# Mutating an antibody Fv against a DinB-like protein

The target was a DinB-like domain-containing protein from Deinococcus.

Target sequence: MTPRISELCALLQEANFDPWESVSSVLHLTGPRAERLKAHILETKQNDWKLIGSVVQVPLPPADLASMLEYELQVLRNLEDSSLDLPLQYCDREMTVAGMIRLSARHSVWHAGQMALKHLD

Starting Fv, numbered sequentially along each chain: VH: QVQLVQSGAEVKKPGASVKVSCKASGYTFTYYNLNWVRQATGQGLEWMGGMNPKTGKTGYAQKFQGRVTMTTNTAISTAYMELSSLRSEDTAVYYCVRGVLYGPGSSSSNSSGPWGQGTLVTVSS VL: QSVLTQPPSASGTPGQRVTISCSGSSSNIGAYYVSWYQQLPGTAPKLLIYSDDDRPSGVPDRFSGSKSGTSASLAIGGLQSEDEADYYCAAGDLNNKKSVVFGGGTRLTVL

Co-folded model of the target and the binder:
């Protein structure tokens, strides 16, 4: 595993599975708003990996959020370092596969925070 | 502009080898895998194998294991496919193809993963 | 016999909608995205559909892809004479890592 892959894996491990302020830390939350936000996180990650899959050979992403969090790490660990620099078009902007992975992680933690905030009331 | 330009047609006898070249231009050669696909006259497409130009890693279809070798010279952005122990049933057009055949190159291009023009290899006794 | 099964031929008249099927298994179509290729007579194949249902730039929106389970489908609406070509589906295969499997091809005739 190369240093670049290892660094991205560490970022995803924290974003997805850290005991504090991760996506997994809010999976237990229920209710209509929590379920909508979990579905949105899942759909966004599925679309992100579909876009990555247009330039890198990857298996289909799973249909549930908990499995999706594991899938991202398993696939990333097996990517070739050269794949990280492949260009993608996202919302009429060019970015790399590595950039898409970083954006996906930041975006999911943002919504996890929205879910956690609701429960402070 | 992404291009793949292949070497010219070849005529070979059974038992010989052939080496087809594929010169790439218009993109960073080591960023995309290259695949080789062949098509016998009037027949369908048959994947032979692929390789990663950055690492040199290859994957060959079972049918061609032991007869095919895929290499590159990254200094001149050129890929090679060598097929040995030729038989008459190896008569086909051989194509090089950039990227993943079911998940092609750049999302902004309808020609992503362009195909080379093809190289006719005729094996006759 | 090809790993992915397509009908060997299809036909339609100009303006009609034609559908070409591609049947596989859980190890290929069920596990990987599907691509479709168009091959006009005497030319190299050209990418038509990727990621199951996306079109490259320059491919008309009358071409569409879909997938259900282990079967994929290419639909061509508003059929035109220039659509007369061979069509191939392709996918990865879990049973042969890094491999690509093609359908046997469908020859579309525009009547």
């Amino acid at each position: 595993m190369t240093p670049r892959i290892s660094e991205l894996c560490a970022l995803l491990q924290e974003a997805n599975f850290d005991p504090w302020e991760s996506v997994s830390s809010v999976l237990h939350l229920t209710g209509p708003r929590a379920e909508r936000l979990k579905a949105h996180i899942l759909e966004t990650k599925q679309n992100d990996w579909k876009l990555i899959g247009s330039v890198v050979q990857v298996p289909l992403p799973p249909a549930d959020l908990a499995s999706m969090l594991e899938y991202e790490l398993q696939v990333l660990r097996n990517l070739e370092d050269s794949s990280l620099d492949l260009p993608l078009q996202y919302c009429d902007r060019e970015m790399t596969v590595a950039g898409m992975i970083r954006l996906s992680a930041r975006h999911s933690v943002w919504h996890a925070g929205q879910m956690a905030l609701k429960h402070l009331d | 502009q992404v291009q793949l330009v292949q070497s010219g047609a070849e005529v070979k006898k059974p038992g010989a080898s052939v080496k087809v070249s594929c010169k790439a231009s218009g993109y960073t050669f080591t960023y995309y895998n290259l695949n080789w696909v062949r098509q016998a006259t009037g027949q369908g497409l048959e994947w032979m194998g692929g390789m990663n130009p950055k690492t040199g890693k290859t994957g060959y279809a079972q049918k061609f294991q032991g007869r095919v070798t895929m290499t590159t010279n990254t200094a001149i952005s050129t890929a090679y496919m060598e097929l040995s122990s030729l038989r008459s049933e190896d008569t086909a057009v051989y194509y090089c193809v950039r990227g993943v055949l079911y998940g092609p190159g750049s999302s902004s291009s309808n020609s992503s993963g362009p195909w080379g023009q093809g190289t006719l290899v005729t094996v006759s006794s | 016999q090809s790993v992915l099964t397509q009908p060997p031929s299809a036909s339609g008249t100009p303006g009609q909608r034609v559908t070409i099927s591609c049947s596989g298994s859980s190890s290929n179509i069920g596990a990987y995205y599907v691509s479709w290729y168009q091959q006009l007579p005497g030319t190299a194949p050209k990418l038509l559909i990727y990621s199951d249902d996306d079109r490259p730039s320059g491919v008309p929106d009358r071409f569409s892809g879909s997938k259900s389970g282990t079967s994929a489908s290419l639909a061509i609406g508003g059929l035109q004479s220039e659509d007369e070509a061979d069509y191939y589906c392709a996918a990865g295969d879990l049973n042969n890592k890094k491999s690509v499997v093609f359908g046997g091809g469908t020859r579309l005739t525009v009547l």

All structures and binding outcomes here were computed, and none was measured.

## Trial 1

VH G103D/S107D put two aspartates into CDR-H3. VH G103 had only grazed target G53, and VH S107 had made no consistent contact. The prediction marked the variant as a far worse binder than the starting design, which remained the incumbent. No reliable binding pose emerged. The added charge or the loss of a flexible glycine may have disturbed the loop.

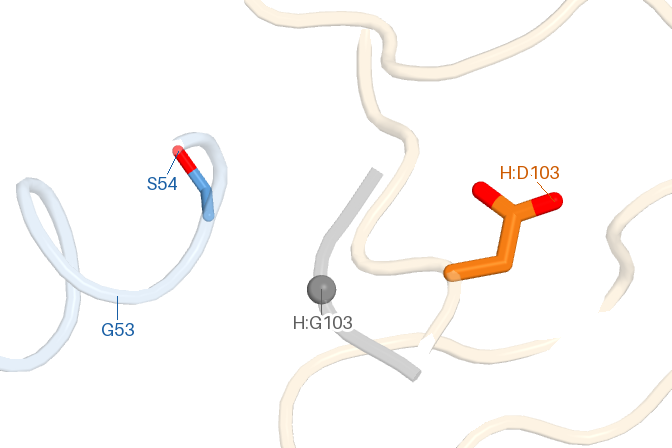
VH G103D beside target G53 and S54, with the old side chain gray, the new one orange and target residues blue. Here and below, any dashes link polar atoms that lie close in one sampled model; the text goes by what most predictions agree on, which may be fewer bonds.

## Trial 2

VH V100T was paired with VL Y32N. The CDR-H3 valine had rested against target V55 and V56, and the CDR-L1 tyrosine against target V58 and P59. The computed effect was to reduce binding sharply, and the pair was dropped. The variant could not be placed with confidence. Both mutations removed nonpolar surface facing hydrophobic target residues, so either could have been responsible.

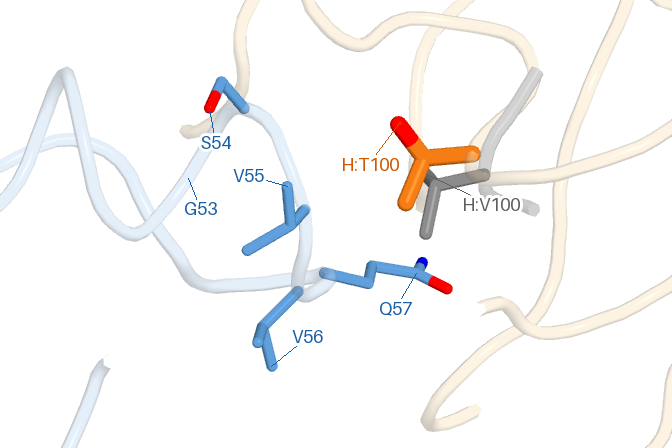
VH V100T with target G53 through Q57.

## Trial 3

VH N33I came with VL D53N. The CDR-H1 asparagine had lacked a stable partner, whereas the CDR-L2 aspartate had formed a salt bridge with target K50. With these mutations, predicted binding weakened greatly, and the incumbent stood. The pose became uncertain. Neutralizing the lysine's partner was a plausible cause, although the isoleucine may also have contributed.

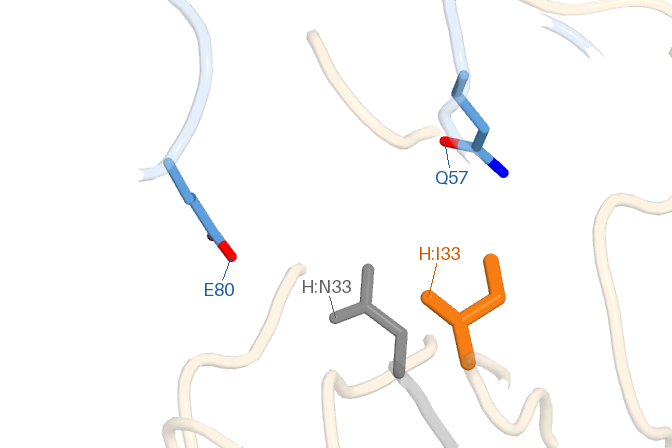
VH N33I with target Q57 and E80.

## Trial 4

VH S106Y and VL S99Q enlarged serines in CDR-H3 and CDR-L3 that had brushed target V55 and Q57, respectively. The variant was expected to bind much more weakly than the incumbent and was set aside. No dependable complex was obtained. One or both sites may have lacked room for a larger side chain.

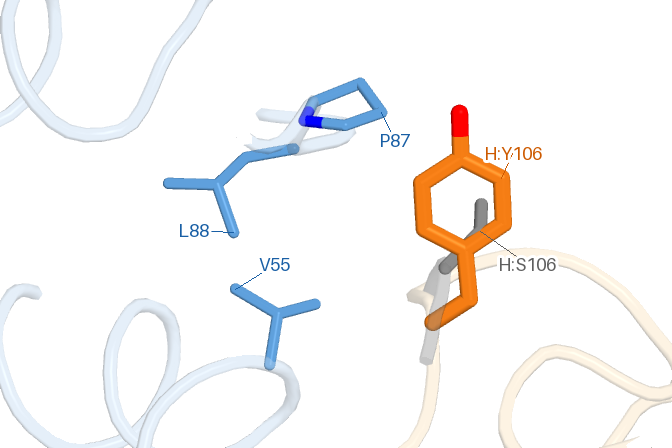
VH S106Y with target V55, P87 and L88.

## Trial 5

VL G30E/Y32N altered CDR-L1, where the glycine had just reached target L60 and the tyrosine had covered target V58 and P59. Modelled engagement of the target waned steeply, leaving the incumbent in place. The new contacts could not be established. A second large loss involving VL Y32N suggested that the ring mattered, as aromatic rings often pack well against proline, but neither trial isolated it.

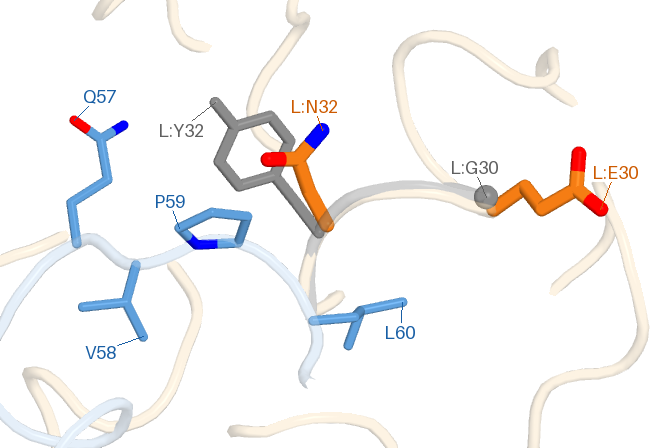
VL G30E/Y32N, overlaid on the earlier design's pose, with target Q57 through L60.

## Trial 6

VH G103T was combined with VL A31I. The glycine had skimmed target G53, while the CDR-L1 alanine had shared a backbone-to-backbone hydrogen bond with target L60. The variant's predicted grip loosened markedly, and it was discarded. It had no well-defined pose. Both new residues were beta-branched, which might have restricted the backbone shapes these loops needed.

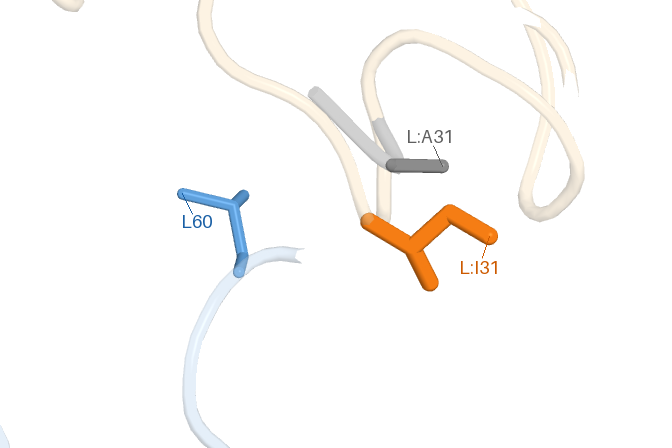
VL A31I beside target L60.

## Trial 7

VH N52K replaced a CDR-H2 asparagine that had packed against and hydrogen-bonded to target E80. The computed verdict was a worse binder, so the asparagine stayed. The lysine variant gave no trustworthy pose. Although its charge complemented glutamate, lysine may have been too long for a site that suited a short amide.

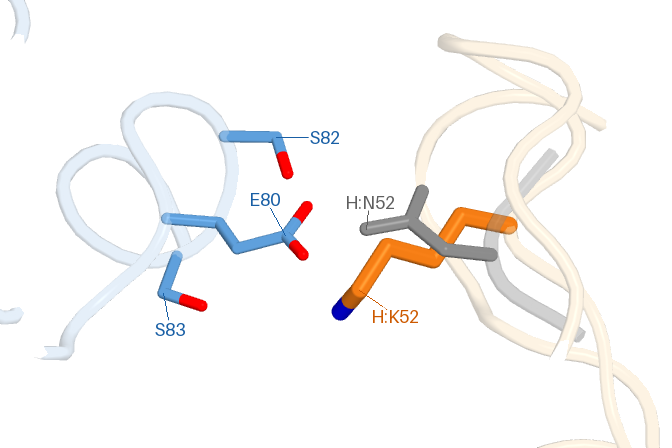
VH N52K with target E80, S82 and S83.

## Trial 8

VH Y31H accompanied VL G30D. The CDR-H1 tyrosine had lain against target L86, and the glycine had lightly touched target L60. Together they cut predicted binding severely, and neither was kept. The bound arrangement was unresolved. Histidine may have covered the leucine less well, or VL position 30 may have tolerated an acid poorly, which would also fit trial 5.

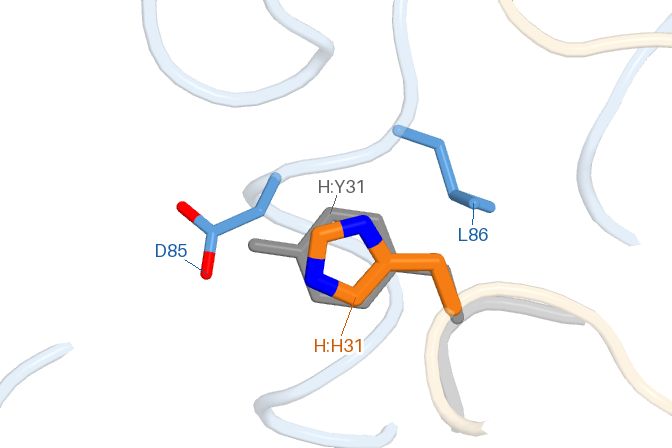
VH Y31H, overlaid on the earlier design's pose, with target D85 and L86.

## Trial 9

VH V100Y was joined by VL G92A. The valine had contacted target V55 and V56, and the CDR-L3 glycine had grazed target Q57. With this pair, predicted binding improved, and the variant became the incumbent. VH Y100 packed against target V56, while VL A92 still made only marginal contact with target Q57. The ring may have offered a broader packing surface, or alanine may have steadied its loop, but the contacts did not clearly explain the gain.

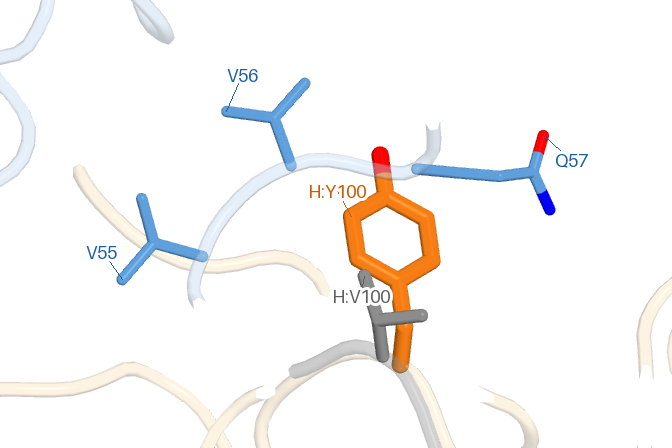
VH V100Y with target V55, V56 and Q57.

## Trial 10

VL A31S/K98P changed two residues that had bonded through their backbones: the alanine to target L60, and the CDR-L3 lysine to target Q57, against which it also packed. The variant was expected to bind far more weakly than the incumbent and was not retained. No convincing pose was found. Proline lacks an amide hydrogen and constrains the backbone, making it a reasonable suspect, though the serine could not be cleared.

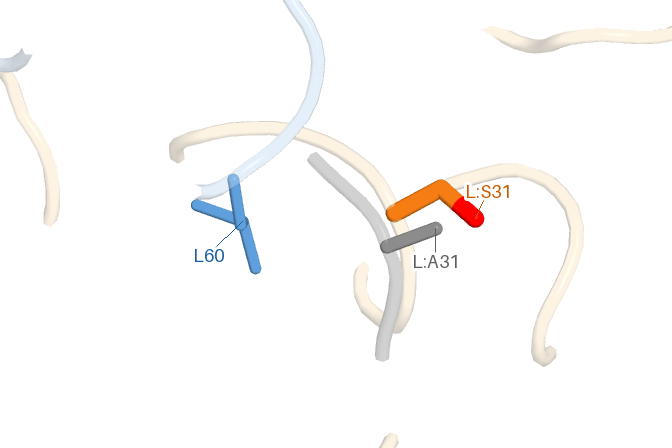
VL A31S beside target L60.

## Trial 11

VH N33H/Y102F replaced a CDR-H1 asparagine with no regular contact and a CDR-H3 tyrosine that had packed against and hydrogen-bonded to target Q57. Computed engagement intensified greatly, and both mutations entered the incumbent. VH H33 formed a hydrogen bond to target E80, while VH F102, lacking the hydroxyl, scarcely met target Q57. Histidine plausibly reached a carboxylate that asparagine could not, although the two mutations' shares of the gain were not separated.

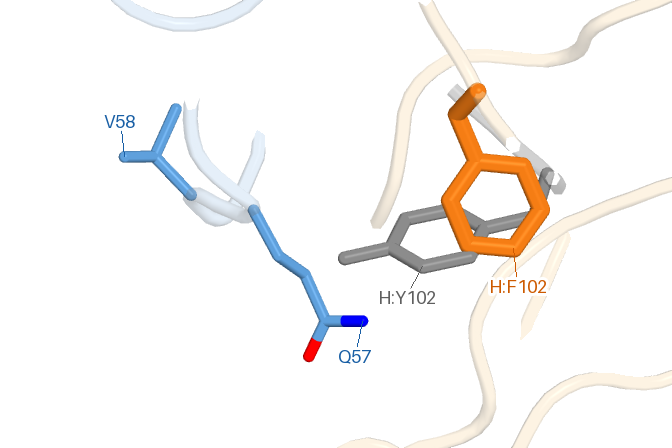
VH Y102F with target Q57 and V58.

## Trial 12

VH Y100L was paired with VL D53E. In the incumbent, the tyrosine now lay along target S54 through Q57 and hydrogen-bonded to the backbone of target G53, while the aspartate paired with target K50. The modelled grip loosened drastically, and the incumbent stood.

VL E53 preserved the salt bridge, but VH L100 had no lasting contact. VL S51 also lost its packing against target K50, while VH F102 gained contact with target S54. Losing the tyrosine's ring and hydroxyl seemed the likelier cause, though the longer acid may have shifted its neighbors.

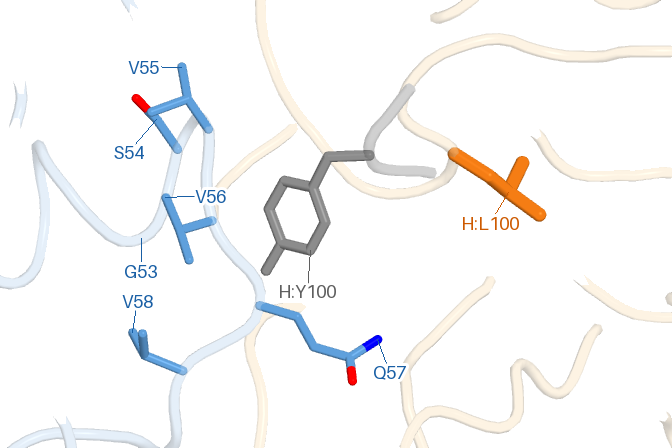
VH Y100L with target G53 through V58.

## Trial 13

VL N96E added a negative charge at a CDR-L3 position with no persistent target contact. The prediction indicated a better binder, which became the incumbent. VL E96 likewise found no steady partner. Nearby, VL K98 gave up a salt bridge with target E80 and recovered its backbone hydrogen bond to target Q57. The benefit was therefore probably indirect, perhaps arising from a change in the loop's preferred shape.

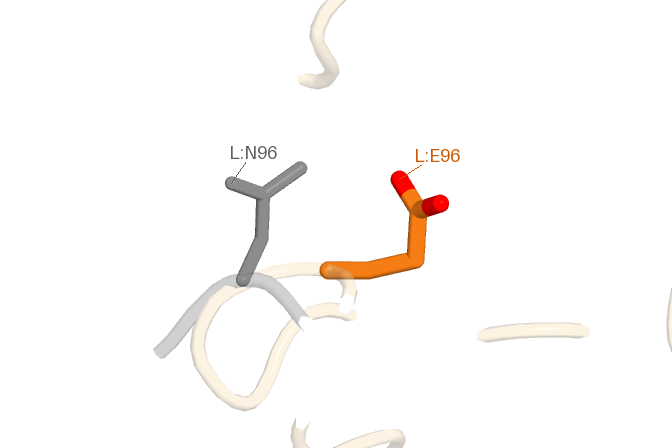
VL N96E, with no target residue near enough to be drawn.

## Trial 14

VL D52W/A92S altered a CDR-L2 aspartate that had brushed target L60 and the alanine that by now packed against target Q57. The effect was a large drop in predicted binding, so both mutations were rejected. The variant could not be positioned reliably. Tryptophan may have crowded the interface, or the serine hydroxyl may have upset a close methyl contact.

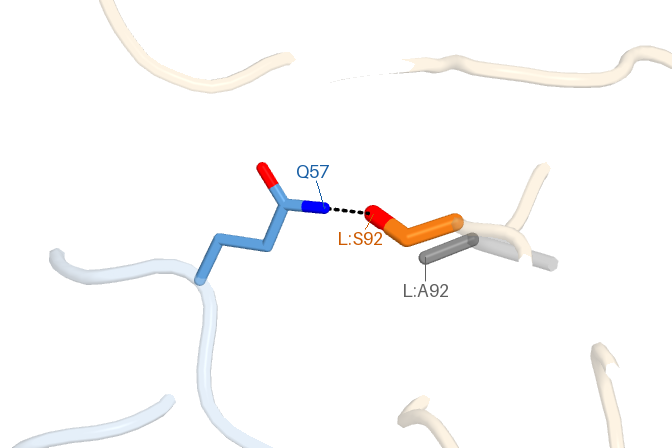
VL A92S beside target Q57.

## Trial 15

VH H33Y replaced the histidine that had hydrogen-bonded to target E80. With tyrosine there, predicted binding weakened, and the histidine was retained. VH Y33 made no consistent target contact. Tyrosine can also donate a hydrogen bond, but its hydroxyl sits farther from the backbone, so this single mutation suggested that the donor's placement mattered.

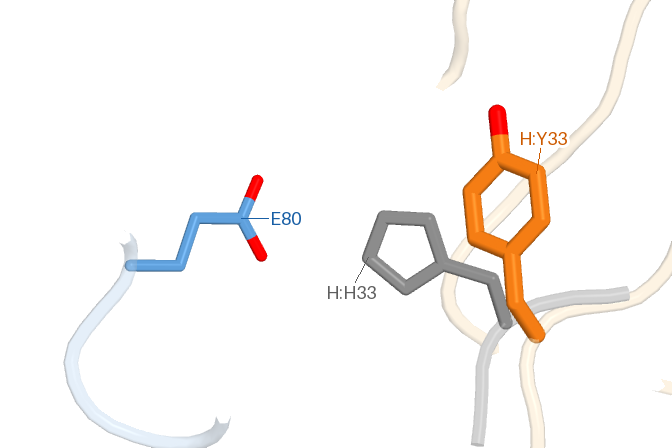
VH H33Y beside target E80.

## The resulting design and its interface

The best design was the incumbent from trial 13, carrying VH N33H/V100Y/Y102F and VL G92A/N96E. It was predicted to bind far better than the starting Fv, with a confidently modelled interface.

Final sequence: VH: QVQLVQSGAEVKKPGASVKVSCKASGYTFTYYHLNWVRQATGQGLEWMGGMNPKTGKTGYAQKFQGRVTMTTNTAISTAYMELSSLRSEDTAVYYCVRGYLFGPGSSSSNSSGPWGQGTLVTVSS VL: QSVLTQPPSASGTPGQRVTISCSGSSSNIGAYYVSWYQQLPGTAPKLLIYSDDDRPSGVPDRFSGSKSGTSASLAIGGLQSEDEADYYCAAADLNEKKSVVFGGGTRLTVL

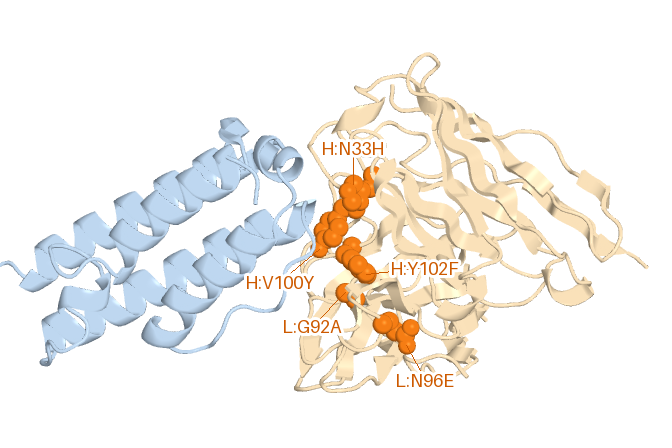
The final complex, with the target pale blue, the binder pale orange and side chains that differ from the start as orange spheres.

The predictions favored aromatic side chains along the target stretch from K50 to L60. VH Y100 covered target S54 through Q57 and hydrogen-bonded to the backbone of target G53 and V56. VL Y32 lay against target Q57 through P59. VL Y33 met target K50 and L60, and framework VL Y50 met target S54, though neither was varied.

Around this core, the predictions favored well-placed polar groups: histidine at VH 33 for target E80, aspartate at VL 53 for target K50, and backbone hydrogen bonds from VL A31 and K98 to target L60 and Q57, respectively. Small residues filled the close contacts, with VL A92 against target Q57, VL S51 against target K50 and VH S106 against target P87. Glutamate was preferred to asparagine at VL 96 despite having no steady contact, and VH 102 could do without its hydroxyl.

Single mutations argued against lysine at VH 52 and tyrosine at VH 33. Less directly, the paired mutations suggested avoiding smaller replacements for the contacting tyrosines, a neutral partner for target K50, proline at VL 98, and added bulk or charge at VH G103, VH S106, VL G30 and VL A31.